# Minibinder mutations against a Mycobacteroides abscessus integrase

The binder covered a largely helical surface of a tyrosine-type recombinase/integrase from Mycobacteroides abscessus, where hydrophobic patches lay among histidines and arginines. All structures and binding outcomes here came from computation, not from experiment.

Target sequence: MTDEELGRILRVRMWKRTRAMALLATLQGLRVHEIAKVKGEHFDLIARTMIVRGKGNVTKVLPLHPLVVEIAYQMPRKGHWFPSKNGGHVRRESVSHTLGQVFTRAGVQGAGHRLRHWYCTALLEAGVDLRTTQELARHASIQSTQIYTQVKNERRAEGIERLQLPIGRAPIPSLILTDGDAA

Starting binder sequence: MFTDEEYEQIIKDFAKDPKPEFKDKPSHIAFLIFLMAEIDYSDKLSEEEKKKLLALANEVLEEVLQ

The two are predicted to dock like this:
Amino acid sequence: MTDEELGRILRVRMWKRTRAMALLATLQGLRVHEIAKVKGEHFDLIARTMIVRGKGNVTKVLPLHPLVVEIAYQMPRKGHWFPSKNGGHVRRESVSHTLGQVFTRAGVQGAGHRLRHWYCTALLEAGVDLRTTQELARHASIQSTQIYTQVKNERRAEGIERLQLPIGRAPIPSLILTDGDAA
Amino acid sequence: MFTDEEYEQIIKDFAKDPKPEFKDKPSHIAFLIFLMAEIDYSDKLSEEEKKKLLALANEVLEEVLQ
Repeated sequence: MTDEELGRILRVRMWKRTRAMALLATLQGLRVHEIAKVKGEHFDLIARTMIVRGKGNVTKVLPLHPLVVEIAYQMPRKGHWFPSKNGGHVRRESVSHTLGQVFTRAGVQGAGHRLRHWYCTALLEAGVDLRTTQELARHASIQSTQIYTQVKNERRAEGIERLQLPIGRAPIPSLILTDGDAA
Repeated sequence: MFTDEEYEQIIKDFAKDPKPEFKDKPSHIAFLIFLMAEIDYSDKLSEEEKKKLLALANEVLEEVLQ
């Protein structure tokens, strides 16, 4: 995926929840089933971290990009970010469909793997070292002694903060989330 | 789009052609990093298959890093 293609995707007008899905996919590298499960309780906005529940409910901790911290302040502090009207959270197929419609509206041919490839490419181009990029791509769980955990978290946080969205310097209209916006 | 089948197909394509062309070195390295993460994540591959594919991907990565 080119930066120009991603820039077109991110400039599509969309609902706040759709924008949250797109930012989680691009700036946090989350898979659609991980996005579907996101809860307010998964975020520590003081530490700037999130918990991600992967397959088999394996828990992983990721540092947050500053733009993701910003949108997290606008999302529910408790409960599902993406509730289903039948209870619980939306299905991953719904997240997949929602993000796919954003690609279609942007006129970008694509699949979700192009976002994850962009994520890894953008980290490397920002000067993030190979090992840190591998760890961010794998969403490695941070469980260990205080010293090792702290050093690794700092490298991962610094690495993810280097990501820049390919949208120029103008604000993305849908990152200015207001009541009544339709997308 | 955004489906498990999409990622499994990329893994299969890699198994058939492990050295496709890339426009630059960062894009090639990034593909291998993302691919190794998806191989490791897959629940459609046996542990033996994962070991083989990860070894192949690492071999290609080492060649790219030369």

At the start, the binder's N-terminal loop and first helix met the target around Ser96 and His113. Its second helix ran past the target's His117 and Leu124 toward Arg31 and Lys55.

## A30M, F31W and S42Y

The variant with A30M, F31W and S42Y ranked lower than the start. In the binder's second helix, Ala30 had rested against target Cys120 and Thr121, and the Phe31 backbone had hydrogen-bonded to target His117. Ser42, in the following loop, had only grazed target Lys55. The variant could not be placed reliably, perhaps because of the added bulk.

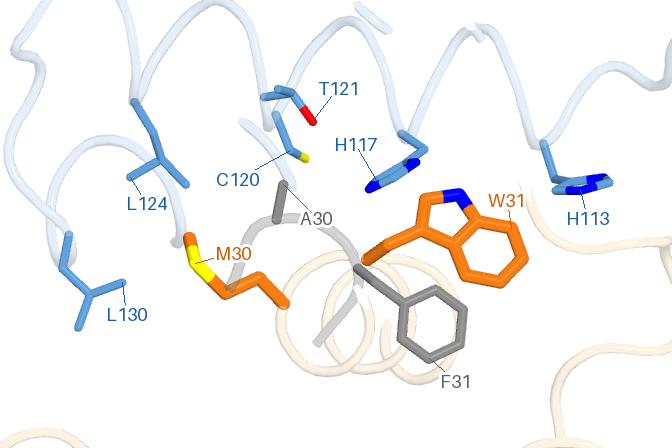
A30M and F31W laid onto the earlier pose near target His117, Cys120 and Thr121, with old side chains gray, new ones orange and target residues blue. These views use one predicted model apiece and draw its polar contacts as dashes; the text goes by what most predictions agree on, which may be fewer bonds.

## F34M

F34M was expected to enhance affinity and was kept. Phe34, in the second helix, had packed against target His113 alone, whereas methionine also reached Arg116 and His117. A flexible chain probably followed this surface better than a rigid ring, outweighing the loss of binder Phe31's backbone hydrogen bond.

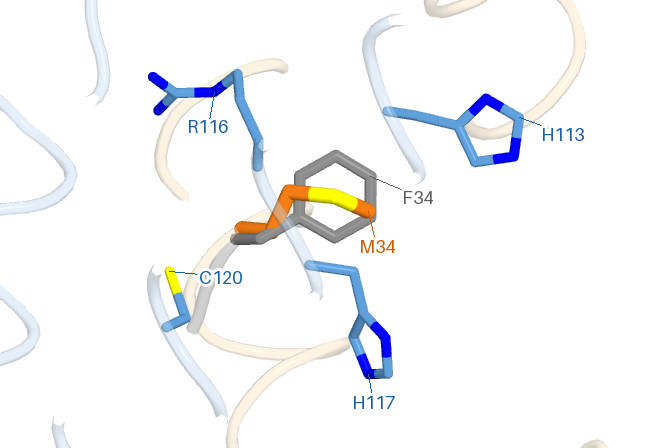
F34M with target His113, Arg116, His117 and Cys120.

## F2Y

F2Y ranked lower than the best design so far. Binder Phe2 had occupied a hydrophobic pocket including target Val32, Leu99, Phe103 and Leu115. Tyrosine lost the last three and lay against Arg31 and Arg116, while binder Tyr7 lost its hydrogen bonds to the target backbone. The pocket probably could not satisfy a buried hydroxyl.

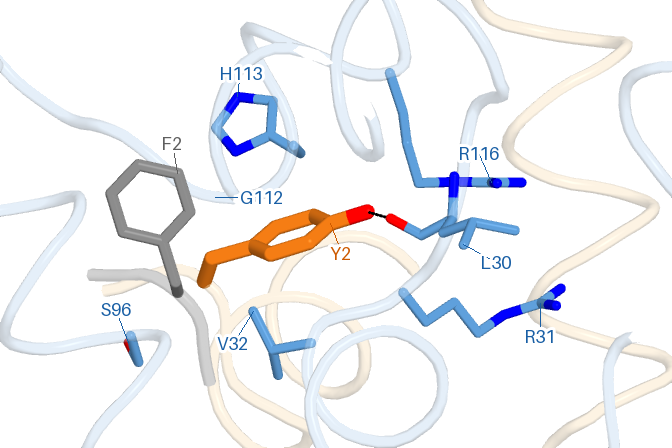
F2Y with target residues including Arg31, Val32, Ser96 and Arg116.

## P26T

With P26T the design ranked higher, and the mutation was carried forward. Pro26, early in the second helix, had only brushed target Leu124 and Glu125, but threonine packed against Leu124. Binder Phe31 regained its backbone hydrogen bond to target His117, although binder Met1 lost one to target Gly112. Replacing proline may have let the helix settle closer.

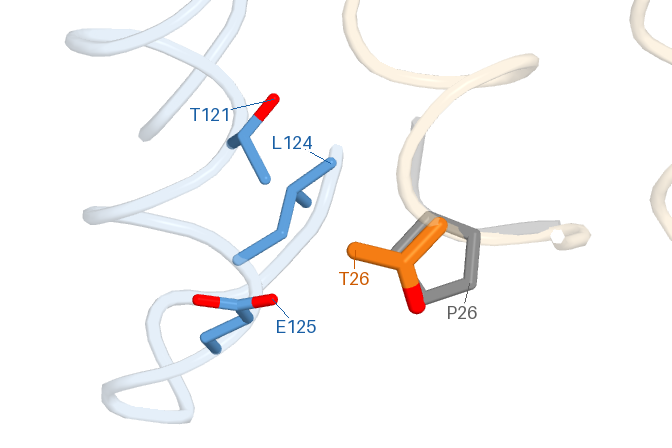
P26T with target Thr121, Leu124 and Glu125.

## K23R, A30I and I33K

Together, K23R, A30I and I33K were expected to reduce affinity sharply, and no dependable binding mode emerged. Binder Lys23, in a loop, had made no lasting contact, but Ile33 had nestled among target Leu124, Leu130, Thr133 and Gln134. A charge in that largely nonpolar patch could have been costly, as could a branched side chain in Ala30's place.

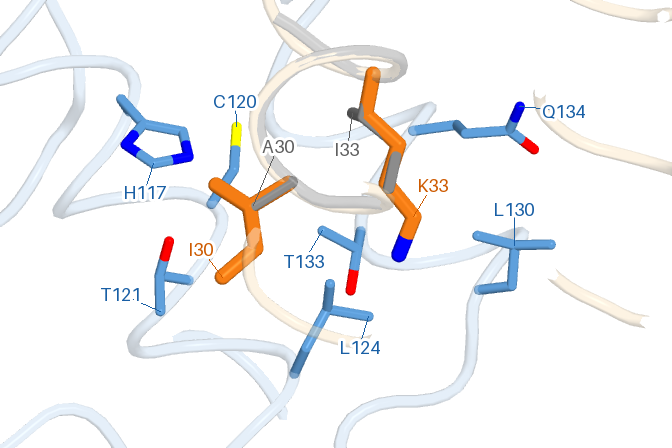
I33K and A30I laid onto the earlier pose near target Cys120, Thr121, Leu124 and Leu130.

## Y7L

Y7L was expected to reduce affinity. Tyr7, in the first helix, had packed against target His113 and hydrogen-bonded to the backbone of Gly112 and His113. Leucine, with no hydroxyl to offer, made no persistent contact, and neighboring binder Glu6 also lost its bond to the His113 backbone.

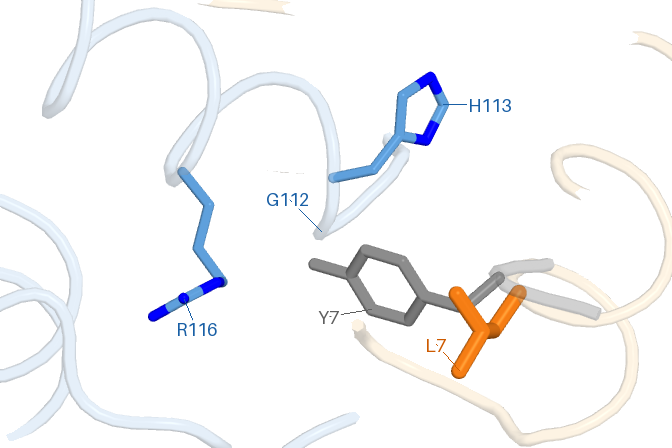
Y7L with target Gly112, His113 and Arg116.

## I10L, F31L and D40N

Combining I10L, F31L and D40N gave a variant that ranked lower. Binder Leu10 still packed against target His113, and Leu31 kept the backbone bond to target His117. Neutralizing binder Asp40 removed a salt bridge to target Arg138, the clearest loss, though its cost was not isolated.

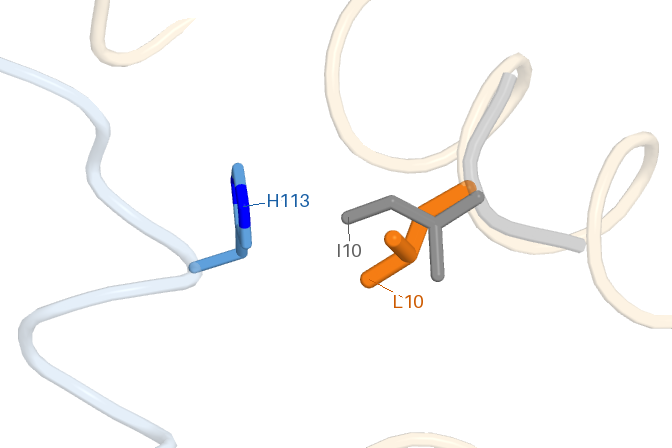
I10L with target His113.

## I10Y, I29F and A30I

The I10Y, I29F and A30I variant ranked far lower and had no trustworthy pose. All three mutations enlarged side chains that already touched the target: Ile10 at His113, Ile29 at Leu124, and Ala30 at Cys120 and Thr121. Crowding was plausible, especially as every variant enlarging Ala30 had lost its pose, but no single mutation could be blamed.

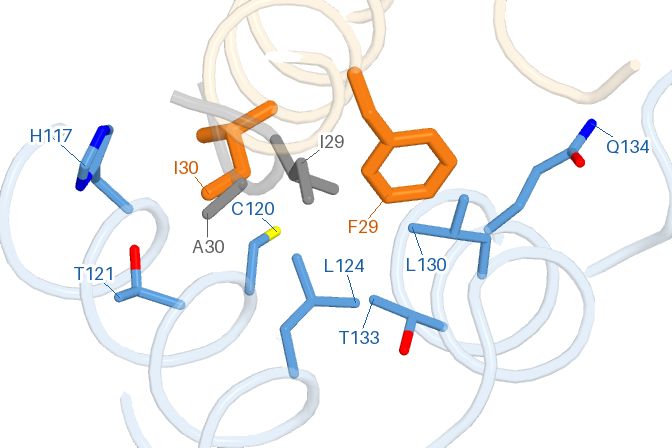
A30I and I29F with target residues including Cys120, Thr121, Leu124 and Leu130.

## Y7L, D40E and L65F

Y7L combined with D40E and L65F was expected to reduce affinity greatly. Binder Glu40 preserved the salt bridge to target Arg138, and Phe65, in the third helix, packed against target Leu130, which leucine had only skimmed. Leu7 touched target His113 this time, but the bonds from binder positions 6 and 7 to the Gly112 and His113 backbone disappeared. That loss probably outweighed the added packing.

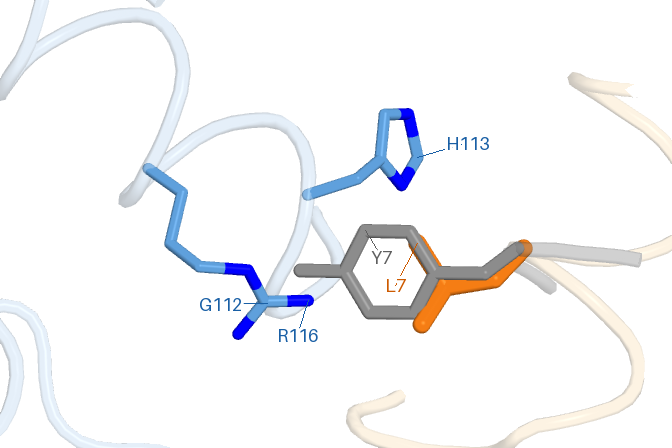
Y7L with target Gly112, His113 and Arg116.

## S42T

S42T left the ranking about level and was not kept. Unlike serine, threonine at this loop position formed a backbone hydrogen bond to target Lys55, but binder Asp43 lost its salt bridge to the same lysine. The two changes may have canceled.

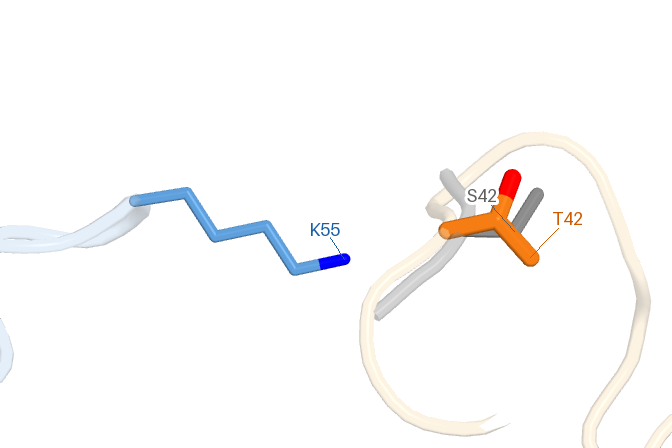
S42T with target Lys55.

## I29Y

On its own, I29Y ranked far lower. Binder Ile29 had packed against target Leu124, and tyrosine lay against Leu130 instead. A compact aliphatic side chain seemed to suit Leu124 better, although this exchange hardly explained so large a drop.

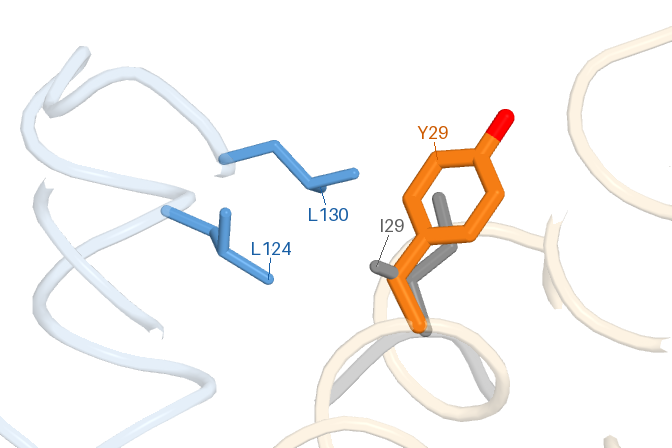
I29Y with target Leu124 and Leu130.

## F31T

A reduction in affinity was expected for F31T. Threonine hydrogen-bonded to target His117 through its side chain, replacing Phe31's backbone bond, and binder Ala30 gained contact with that histidine. These contacts did not explain the decline, though threonine's weaker preference for helices may have contributed.

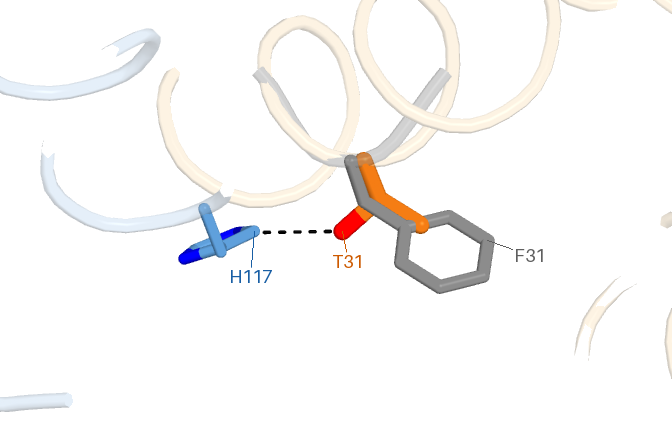
F31T with target His117.

## A30G, A37S and L56K

A30G, A37S and L56K were jointly expected to enhance affinity, and all three were carried forward. Binder Ala37 had packed against target Ala137 and Arg138, whereas serine hydrogen-bonded to target Arg31, Arg116 and the Ala137 backbone. Position 56, in the third helix, stayed out of contact.

Gly30 touched the target only lightly, but binder Phe22 and Phe31 now packed against target His117, and Ile33 reached Cys120. Removing a methyl may have allowed a closer approach while serine satisfied nearby polar groups, but neither was tested alone.

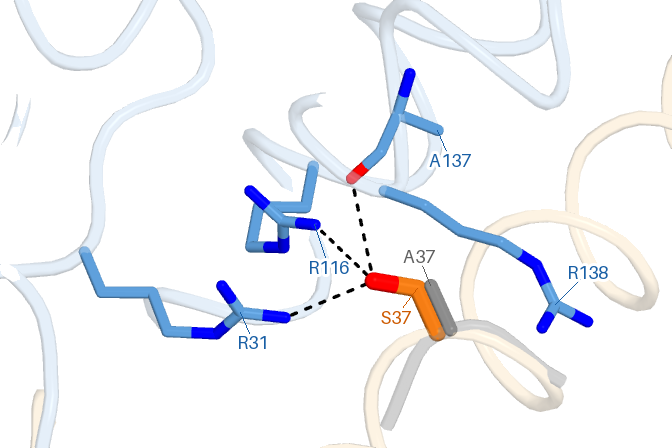
A37S with target Arg31, Arg116, Ala137 and Arg138.

## F2W, E6M and F31Y

The variant carrying F2W, E6M and F31Y ranked lower than the best design so far. Binder Trp2 still filled the hydrophobic pocket, and Tyr31 kept both contacts with target His117. Met6, however, retained only packing against target Ala111, losing glutamate's hydrogen bonds to Gly112 and His113. Binder Tyr7 and Ser37 also lost hydrogen bonds, so a weakened polar network was the likeliest cause.

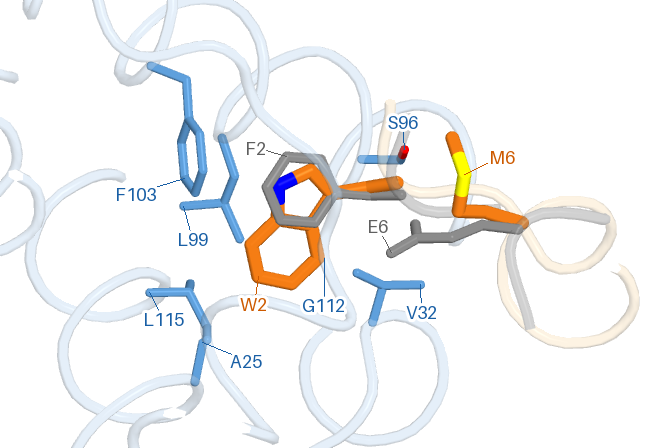
F2W and E6M with target residues including Val32, Leu99, Phe103 and Gly112.

## F2Q, E38D and D40F

F2Q, E38D and D40F together were expected to reduce affinity. Binder Asp38 kept the salt bridges to target Arg31 and Arg116, and position 40 had no stable contact before or after. Polar Gln2 left the hydrophobic pocket and merely grazed target Glu93 and Ser96. Binder Tyr7 lost its bonds to the target backbone, and binder Asp4 came near the like-charged Glu93. Emptying the pocket probably mattered most.

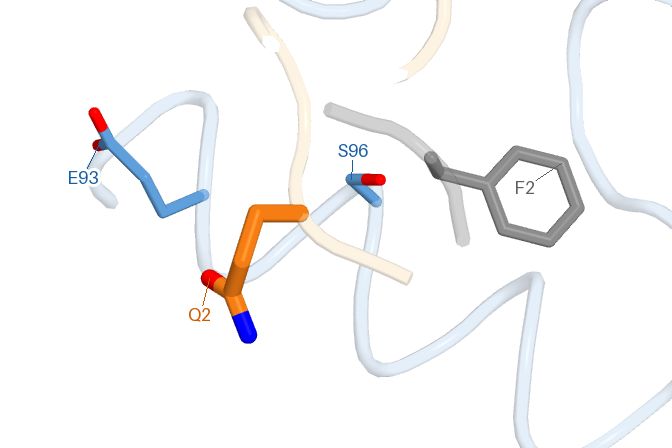
F2Q, with the old binder laid onto the new pose, near target Glu93 and Ser96.

## D13N

Expected affinity was essentially unchanged by D13N, which was not kept. Neither side chain at this first-helix position engaged the target, so removing the charge probably mattered little.

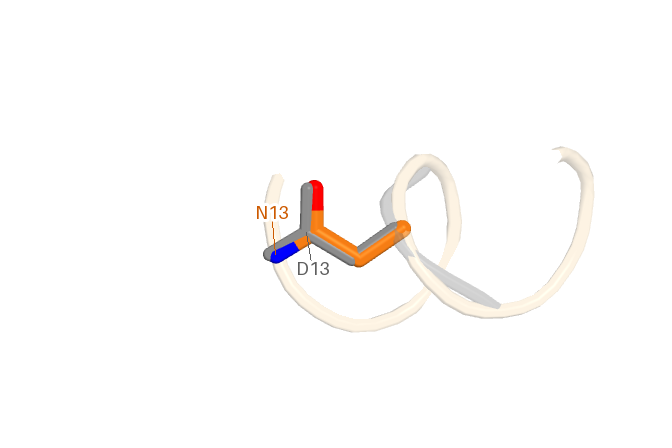
D13N, with no target residue close enough to be drawn.

## M1V, I29L and F31L

With M1V, I29L and F31L, the design ranked lower. Binder Val1 gained backbone hydrogen bonds to target Gly110 and Gly112, where methionine had made only glancing contact. Leu31 kept its contacts with target His117, but binder Phe22 lost its packing there, and Leu29 scarcely reached target Leu124. Looser packing may have outweighed the new bonds.

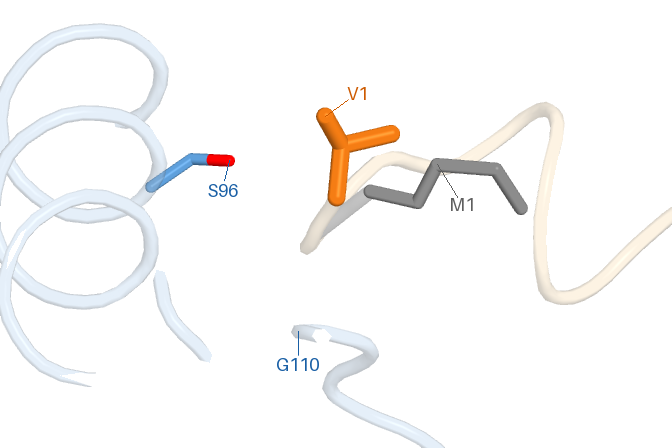
M1V with target Ser96 and Gly110.

## L54D

L54D ranked about the same and was not kept. Binder Leu54, in the third helix, had made no regular contact, whereas aspartate formed a salt bridge to target Arg138. Binder Ser37 lost its hydrogen bonds to target Arg31 and Ala137, which may have offset the gain.

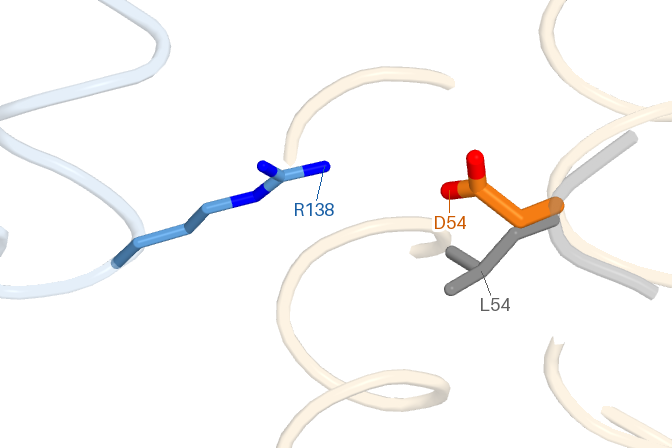
L54D with target Arg138.

## The best design

The best design overall carried P26T, A30G, F34M, A37S and L56K. It ranked far higher than the start, and its interface was predicted with confidence.

Final binder sequence: MFTDEEYEQIIKDFAKDPKPEFKDKTSHIGFLIMLMSEIDYSDKLSEEEKKKLLAKANEVLEEVLQ

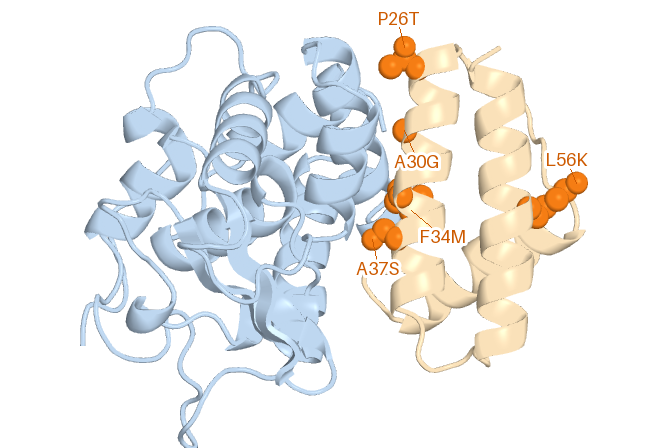
The final complex, with the target pale blue, the binder pale orange and side chains that differ from the start as orange spheres.

## What the target wanted from a binder

The predictions favored phenylalanine at binder position 2, in the pocket formed by target Val32, Leu99 and Phe103. Beside it, they favored binder Glu6 and Tyr7, whose side chains hydrogen-bonded to the backbone of target Gly112 and His113.

Along the binder's second helix, the preferred arrangement put Thr26, Ile29 and Ile33 against target Leu124, Phe31 against His117, and flexible Met34 across His113, Arg116 and His117. It also had a very small residue at position 30 and serine at 37, though these were only tested together. Binder Glu38 paired with target Arg31 and Arg116 from start to finish.

The predictions disfavored polar replacements at binder position 2, leucine at 7 and tyrosine at 29. In combined variants, they also went against bulk at 30, a charge at 33 and loss of the glutamate at 6. New polar contacts at the edge brought no predicted gain when existing ones were lost with them.